# An antibody Fv against a bacterial GIY-YIG domain protein

## The starting interface

The starting design was an antibody Fv set against a bacterial GIY-YIG domain-containing protein. All structures and outcomes here are model predictions, and experiments might show otherwise. Residues are numbered sequentially along each chain.

Target: MEYFYVYILQCADGSFYTGHTDNLEMRIAQHSEGKIDGYTSQRLPIKCVFSERFSTRDEAFAAERKIKGWCRRKKMLLINGKIESLSARILRQAQDER

Starting design: VH: EVQLVESGGGVVQPGGSLRLSCVASGFTFSSYYMNWVRQAPGKGLEWVAFVIKKGSHKYYAESVRGRFTISRDDSKNTVFLQMDSLRPEDTAIYYCAKTSMSISGGLMSYYLDHWGQGTLVTVSS VL: QSALTQPASVSGSPGQSITISCTGTSSDVVIYNSISWYRQHPGEAPKAIIFDNSKRPSGISNRFSGSKFGNTASLTISGLQAEDEADYYCAADVPSTGELFGGGTKVTVL

The predicted pose of the binder on its target:
Amino acid sequence: MEYFYVYILQCADGSFYTGHTDNLEMRIAQHSEGKIDGYTSQRLPIKCVFSERFSTRDEAFAAERKIKGWCRRKKMLLINGKIESLSARILRQAQDER
Amino acid sequence: EVQLVESGGGVVQPGGSLRLSCVASGFTFSSYYMNWVRQAPGKGLEWVAFVIKKGSHKYYAESVRGRFTISRDDSKNTVFLQMDSLRPEDTAIYYCAKTSMSISGGLMSYYLDHWGQGTLVTVSS
Amino acid sequence: QSALTQPASVSGSPGQSITISCTGTSSDVVIYNSISWYRQHPGEAPKAIIFDNSKRPSGISNRFSGSKFGNTASLTISGLQAEDEADYYCAADVPSTGELFGGGTKVTVL
């Protein structure tokens, strides 16, 4: 019923911003309009280059933390679709740790 | 109907200046990014500059940085290109173009959905 | 050199299909950006015919199709007609540098 999202924005300087939200379209619009003070408002325009849906906020937040720890090359592989979906990886990792 | 009408082109000597204007109609001008794209005689398209809505950020091709200034006046639905220190290689037709944003599946893309007819700038000694 | 490489010319006979390639020369520009295509008839302004890799603006014939695989985007024109004779440019939507255009392809209808 309610869904949560992780997303990656490409900024004007080529850098990436990662976040999570329960309303993807609204959050992207806020970033694009400069209504979120900070990193992205100083690097407009932005382009949303990746998003993935999750059933829970905790899953989306965990995905955000994981992506923030990745080097640029790994983020680019995720964006290009050359690595498995984050939801599938999170589920597999939980099963492996049991 | 979206219309973009450029003006201000002409013949100028090297080192001279020109100011191009592009008057827009048929859309909410203040909500869109605006671009200048040029085409030298017999050559391809080269993006020159763009300005995002409200003019808070402006970007330039390296070939014109420091010499050209893009600006917009949203009250007049007009985007400008001030061209200083002109060189023979700046000779081109200059097009005004409107950026459109497409959203599909939460992913964004941009393209130039409407173009003006262009104004000719000739830089010759 | 342009960041996007296109063949200088492509030709075909009426009724045939032709394909124009657009390949990134460095930094995987095609892979990580959306590709648009513009047609320019002689003496006219460019017109968008494909955006977001494969979508057509309203009024553009379904004879024009776009695709992307790896670091190469392609424009296919099926059922080639005399009016398709024009210059065609691909472009990538790189945020900090606006639209990065390919060098253009002259299409000749034999």

In CDR-H3, heavy-chain Leu107, Met108 and Tyr110 lay along the target strand around Cys48, with Met108 pairing backbone to backbone. Heavy-chain Tyr33, Phe50, Ile52, His57 and Tyr59 surrounded the target's Leu44–Pro45 loop. Light-chain Asn33 and Asp93 held target Lys47, while light-chain Ile31 and Tyr32 reached the helix bearing Met76 and Asn80.

## CDR-H3 and the light-chain loops

The first variant combined heavy-chain G106L with light-chain P95T, and predicted binding worsened greatly. Gly106 had skimmed target Leu24, Glu25 and Ser51, and Pro95 had rested on target Gln10. No reliable pose emerged. Leucine may have crowded a tight space, or threonine loosened CDR-L3.

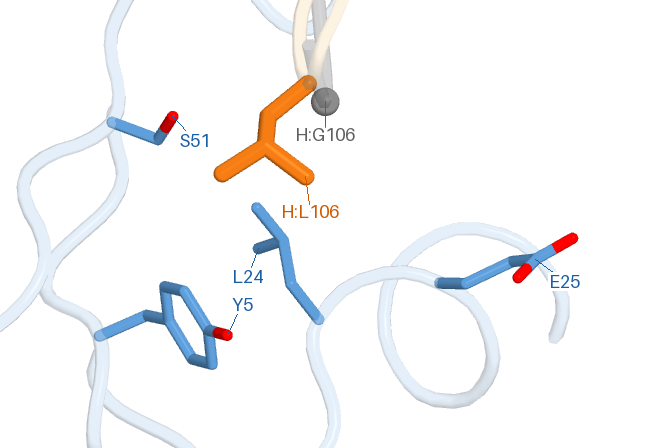
Heavy-chain G106L near target Leu24, Glu25 and Ser51, with the old side chain gray, the new one orange and target residues blue. In every panel, a dashed line is a polar contact in that particular model; the text goes by what most predictions agree on, which may be fewer bonds.

With light-chain P95Y/S96F in CDR-L3, predicted affinity fell. Tyr95 kept the packing on target Gln10, reached Gly14, and hydrogen-bonded to Gln10 and Arg72. Phe96 lay against target Ala12 and Asp13, where serine had only brushed Ala12. These added contacts leave the decline unexplained.

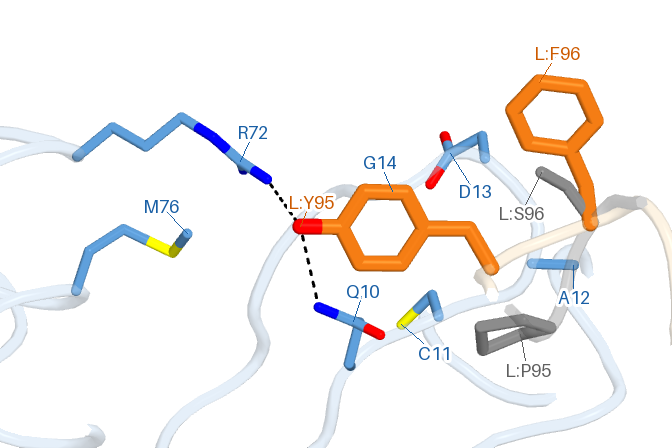
Light-chain P95Y/S96F with target Gln10, Ala12, Asp13, Gly14 and Arg72.

Next to the running best, still the starting design, the heavy-chain Y33R/light-chain P95T variant was predicted to bind far worse. Its placement was uncertain. In CDR-H1, Tyr33 had covered target Pro45, a nonpolar ring that probably suits an aromatic partner better than a charged one, although P95T could also have been responsible.

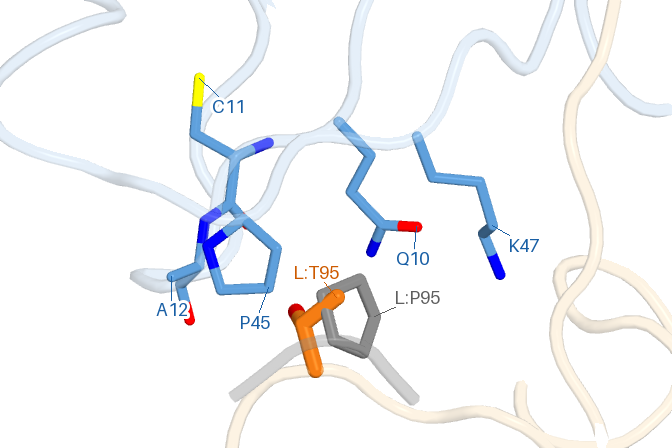
Light-chain P95T near target Gln10, Pro45 and Lys47, with the variant laid onto the earlier design's pose.

All told, the light-chain V29T variant bound about the same in the model. Neither valine nor the similarly shaped threonine made a lasting target contact from this CDR-L1 position, and the mutation was set aside.

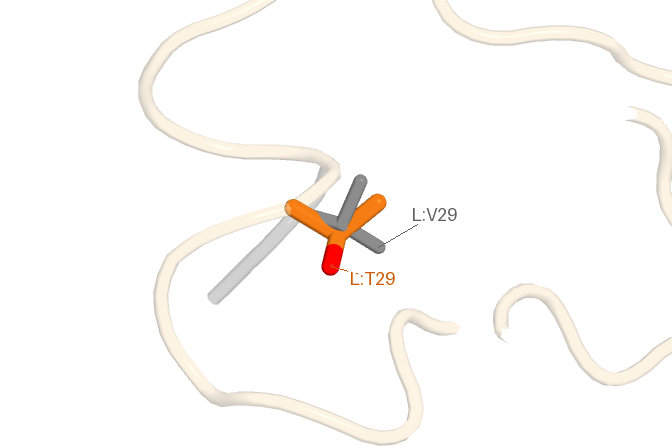
Light-chain V29T, with no target residue near enough to draw.

## Around the target's Pro45 and Lys47

When heavy-chain K53N/light-chain N33Y was applied, predicted binding weakened. Lys53, in CDR-H2, had leaned on target Glu33, which the shorter, neutral asparagine scarcely reached. Light-chain Tyr33 traded a hydrogen bond with target Lys47 for one with Gln10, packing against both. Light-chain Tyr32 gained target Phe16, but light-chain Asp93 lost its backbone bond to Lys47 and Pro95 left Gln10. Disturbing the lysine's partners may have been costly.

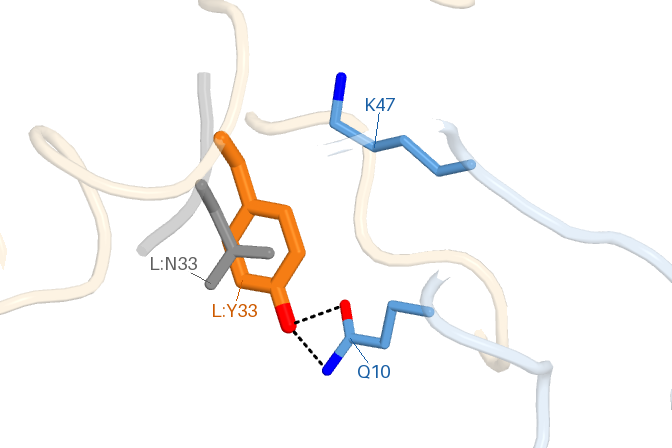
Light-chain N33Y with target Gln10 and Lys47.

For heavy-chain Y33P/Y110L, the computed consequence was much poorer binding. The model could not settle on a complex. Both rings had worked at the interface, Tyr33 against target Pro45 and Tyr110 against Lys47, and leucine could not reproduce Tyr110's hydrogen bond to the target Ile46 backbone.

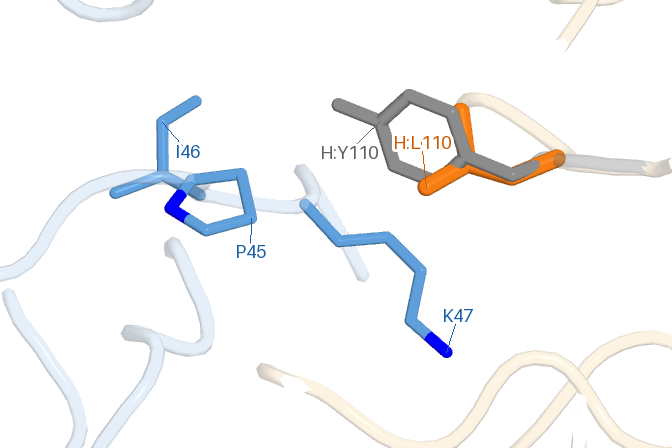
Heavy-chain Y110L near target Pro45, Ile46 and Lys47, with the variant superposed on the earlier pose.

With the binder carrying heavy-chain Y110G/light-chain N33Q, expected affinity dropped steeply. Again no trustworthy pose appeared. Glycine removed the tyrosine side chain altogether, while glutamine lengthened the amide that had bonded to target Lys47. Either could have upset the grip on the strand.

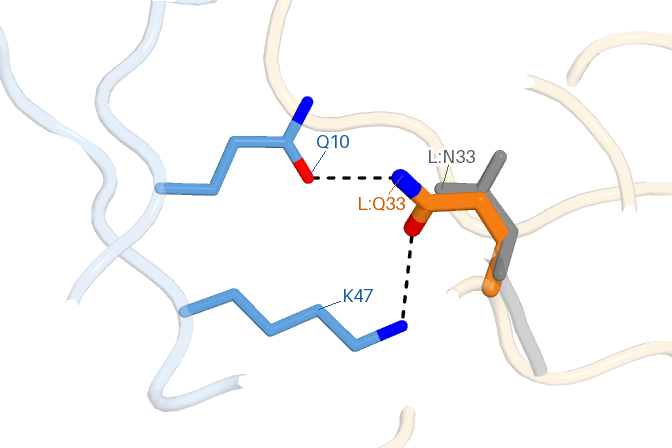
Light-chain N33Q near target Gln10 and Lys47.

Compared with the running best, the light-chain S96D variant was predicted to bind far worse. Serine had merely grazed target Ala12, yet aspartate left the complex without a dependable pose. Repulsion from the neighbouring target Asp13 is a plausible cause.

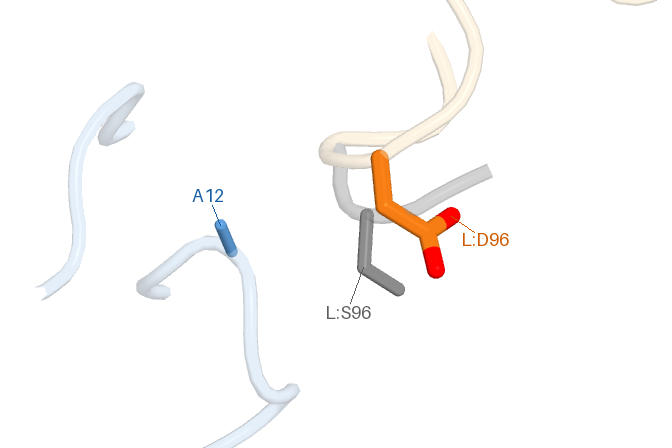
Light-chain S96D near target Ala12.

## CDR-L1 and the neighbouring loops

Overall, the light-chain Y32L variant was predicted to bind more strongly, and it became the running best. Tyrosine had packed against target Met76 and Asn80, whereas leucine made no persistent contact, and light-chain Ile31 also left Asn80. In exchange, the backbones of light-chain Asp28 and Val29 hydrogen-bonded to target Arg72 and Gln10, respectively, and heavy-chain Ile103 met target Glu25. Removing the bulky ring apparently let CDR-L1 settle differently.

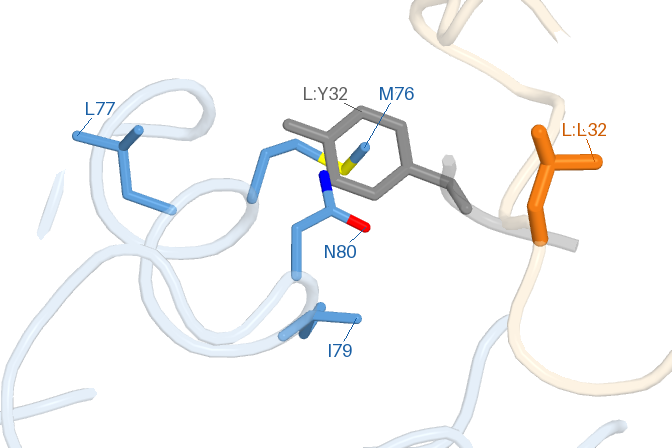
Light-chain Y32L beside target Met76, Ile79 and Asn80.

When heavy-chain M108Q/light-chain P95Q was introduced, modelled binding weakened sharply. Gln108 kept the backbone pairing with target Cys48 and added another bond there, but lost methionine's packing on Ile28, Ile46 and Cys48. Gln95 left target Gln10 and Lys47 for a backbone bond with Gly14. Heavy-chain Leu107 picked up Cys48, yet the contacts gained with Y32L vanished. A polar amide probably suited methionine's hydrophobic site poorly, though the two mutations were not separated.

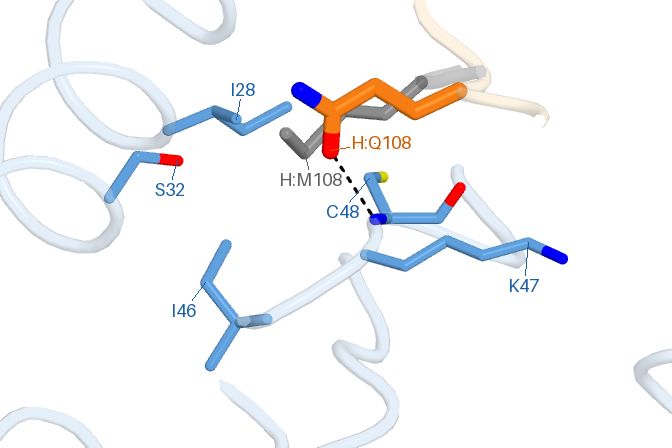
Heavy-chain M108Q with target Ile28, Ile46, Lys47 and Cys48.

Light-chain V29T/E99Q came next, and predicted binding improved, so both mutations were carried forward. Thr29 kept valine's backbone bond to target Gln10, and position 99 in CDR-L3 had no steady contact before or after. The contacts do not explain the gain. V29T had been neutral alone, but before Y32L, so neither mutation can take sole credit.

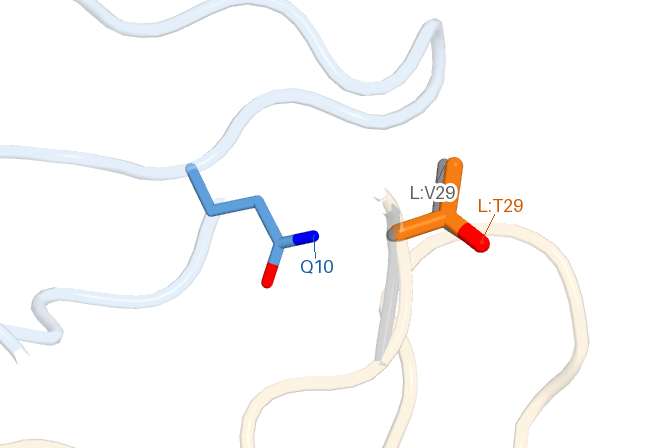
Light-chain V29T beside target Gln10.

With light-chain T29E/S96I, predicted affinity declined. Glu29 lost the backbone bond to target Gln10, while Ile96 packed on target Ala12, as serine by now did. Heavy-chain His57 gained target Leu44, but heavy-chain Ile103 came off Glu25 and Ile28, and Gly106 lost a backbone bond to Ser51. The disturbance seemed to spread across the interface.

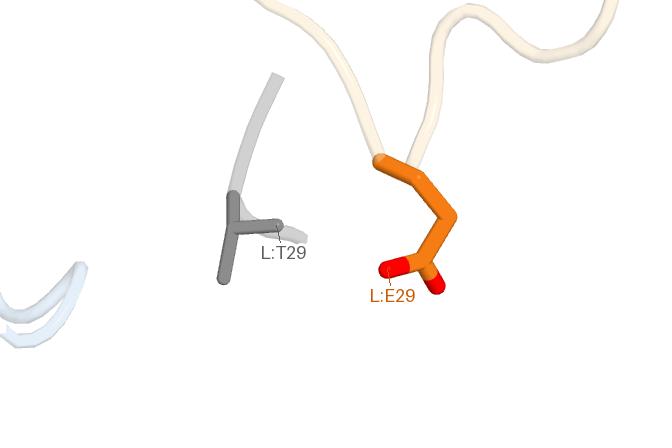
Light-chain T29E, with the old binder laid onto the new pose and no target residue close enough to show.

Next to the running best, the heavy-chain S102Y/light-chain S26I variant was predicted to bind better, and it took over. Position 102 in CDR-H3 made no regular contact with either residue. Ile26 packed on target Asn80, which serine had hardly reached. Light-chain Ile31 gained a backbone bond to target Lys47, and Pro95 gained packing on Cys11 and Lys47, while heavy-chain Tyr110 came off that lysine. Isoleucine's larger surface may have helped, but it was never tested alone.

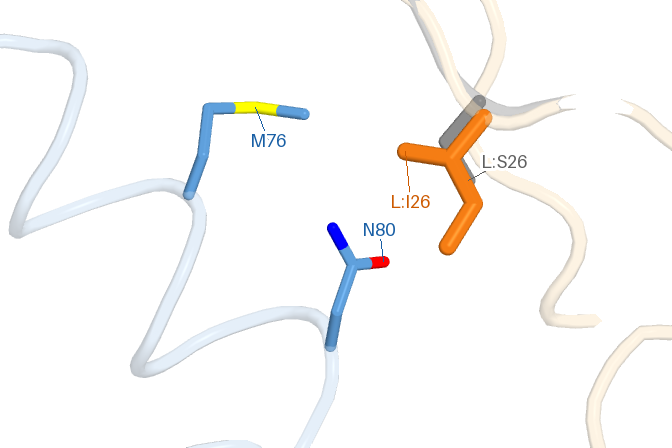
Light-chain S26I with target Met76 and Asn80.

## The target's loops and adjoining strand

All told, the light-chain S96E variant bound far more weakly in the model. The binder adopted a different pose. Where serine had lightly touched target Ala12, glutamate packed on Asp13 and Ser15 and formed a backbone bond with Asp13, bringing two negative charges together. As with S96D, repulsion seemed the likely problem.

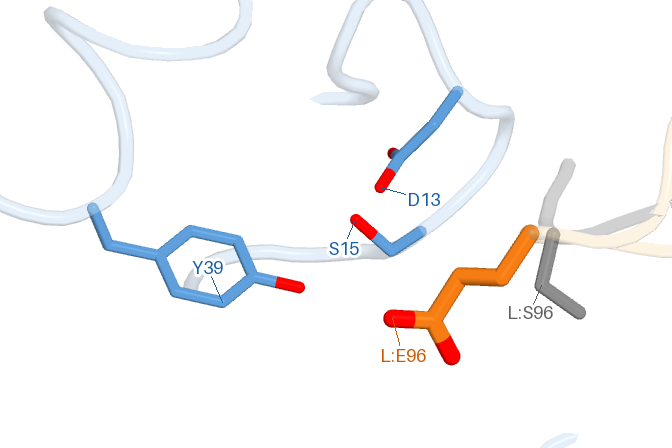
Light-chain S96E with target Asp13, Ser15 and Tyr39, the old binder laid onto the new pose.

When heavy-chain H57Y/light-chain I31V was applied, predicted binding persisted almost unchanged. Tyr57 moved histidine's hydrogen bond from the target Gln42 backbone to that of Ser41, and packed on Gln42 and Leu44. The shorter Val31 lost target Phe16 but kept Val49, Met76, Ile79 and the Lys47 bond. Light-chain Ser96 settled on target Ala12. Gains and losses may have cancelled, and neither mutation was kept.

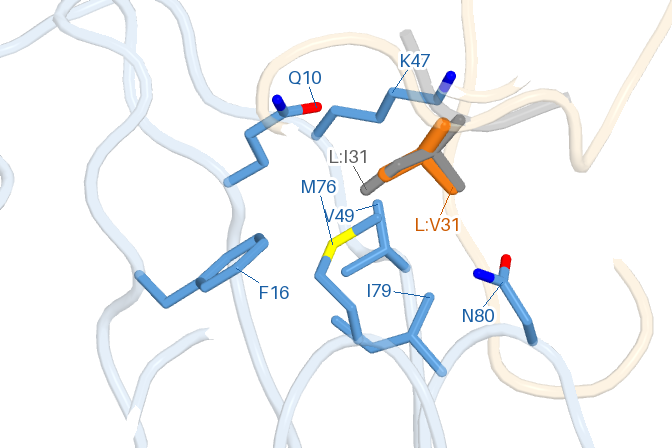
Light-chain I31V with target Phe16, Lys47, Val49, Met76 and Ile79.

For heavy-chain I52E/S109N, the prediction was much worse binding. No convincing complex formed. Ser109 had only skimmed target Lys47, whereas Ile52 had covered Leu44 and Pro45. Placing a charge against that nonpolar pair was probably costly, although Asn109 may have contributed.

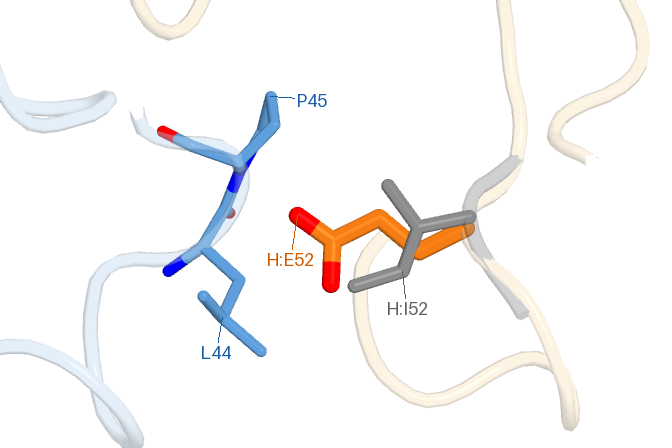
Heavy-chain I52E near target Leu44 and Pro45, with the variant overlaid on the earlier pose.

With the binder carrying heavy-chain L107I, expected affinity fell. Leucine had packed on target Val49 and Phe50, but its isomer kept no stable contact. Heavy-chain Gly106 also lost its bond to target Ser51, and light-chain Pro95 left Lys47. Branching nearer the backbone apparently fitted this strand less well.

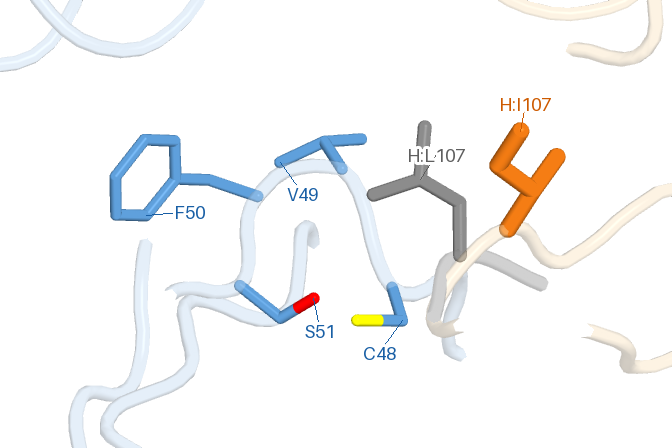
Heavy-chain L107I beside target Cys48, Val49, Phe50 and Ser51.

## The whole interface

The best design carried heavy-chain S102Y and light-chain S26I/V29T/Y32L/E99Q. It was predicted to bind far better than the starting design, with a confidently modelled interface.

Final design: VH: EVQLVESGGGVVQPGGSLRLSCVASGFTFSSYYMNWVRQAPGKGLEWVAFVIKKGSHKYYAESVRGRFTISRDDSKNTVFLQMDSLRPEDTAIYYCAKTSMYISGGLMSYYLDHWGQGTLVTVSS VL: QSALTQPASVSGSPGQSITISCTGTISDTVILNSISWYRQHPGEAPKAIIFDNSKRPSGISNRFSGSKFGNTASLTISGLQAEDEADYYCAADVPSTGQLFGGGTKVTVL

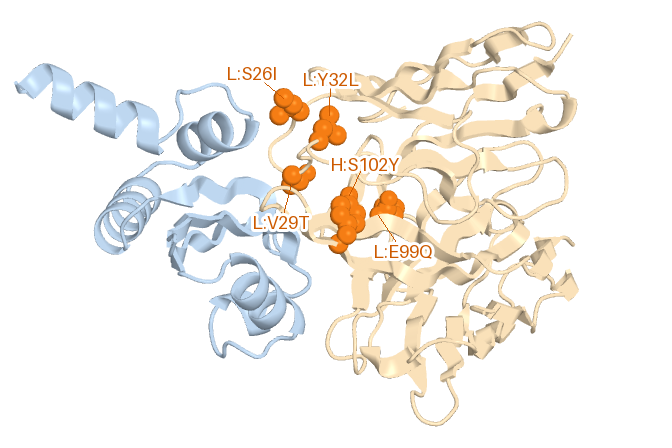
The final complex, with the target pale blue, the binder pale orange and side chains that differ from the start as orange spheres.

The predictions favor a CDR-H3 that follows the target strand from Ile46 to Ser51, with a small residue at heavy-chain 106, leucine at 107, hydrophobic methionine at 108 and a hydrogen-bonding tyrosine at 110. They favor aromatic and aliphatic cover for target Leu44 and Pro45 from heavy-chain 33, 50, 52 and 59, and polar partners for target Lys47 in light-chain Asn33 and Asp93. Much of this rests on paired mutations or on contacts left untested.

In CDR-L1, they favor leucine over tyrosine at light-chain 32, backbone bonds to target Gln10 and Arg72, and probably nonpolar side chains at 26 and 31 against the helix bearing Asn80. They disfavor acidic residues at light-chain 96 near target Asp13, and probably charges against Leu44 and Pro45. Light-chain Pro95 seems best kept, since every variant replacing it was predicted to bind worse, even when it made more hydrogen bonds.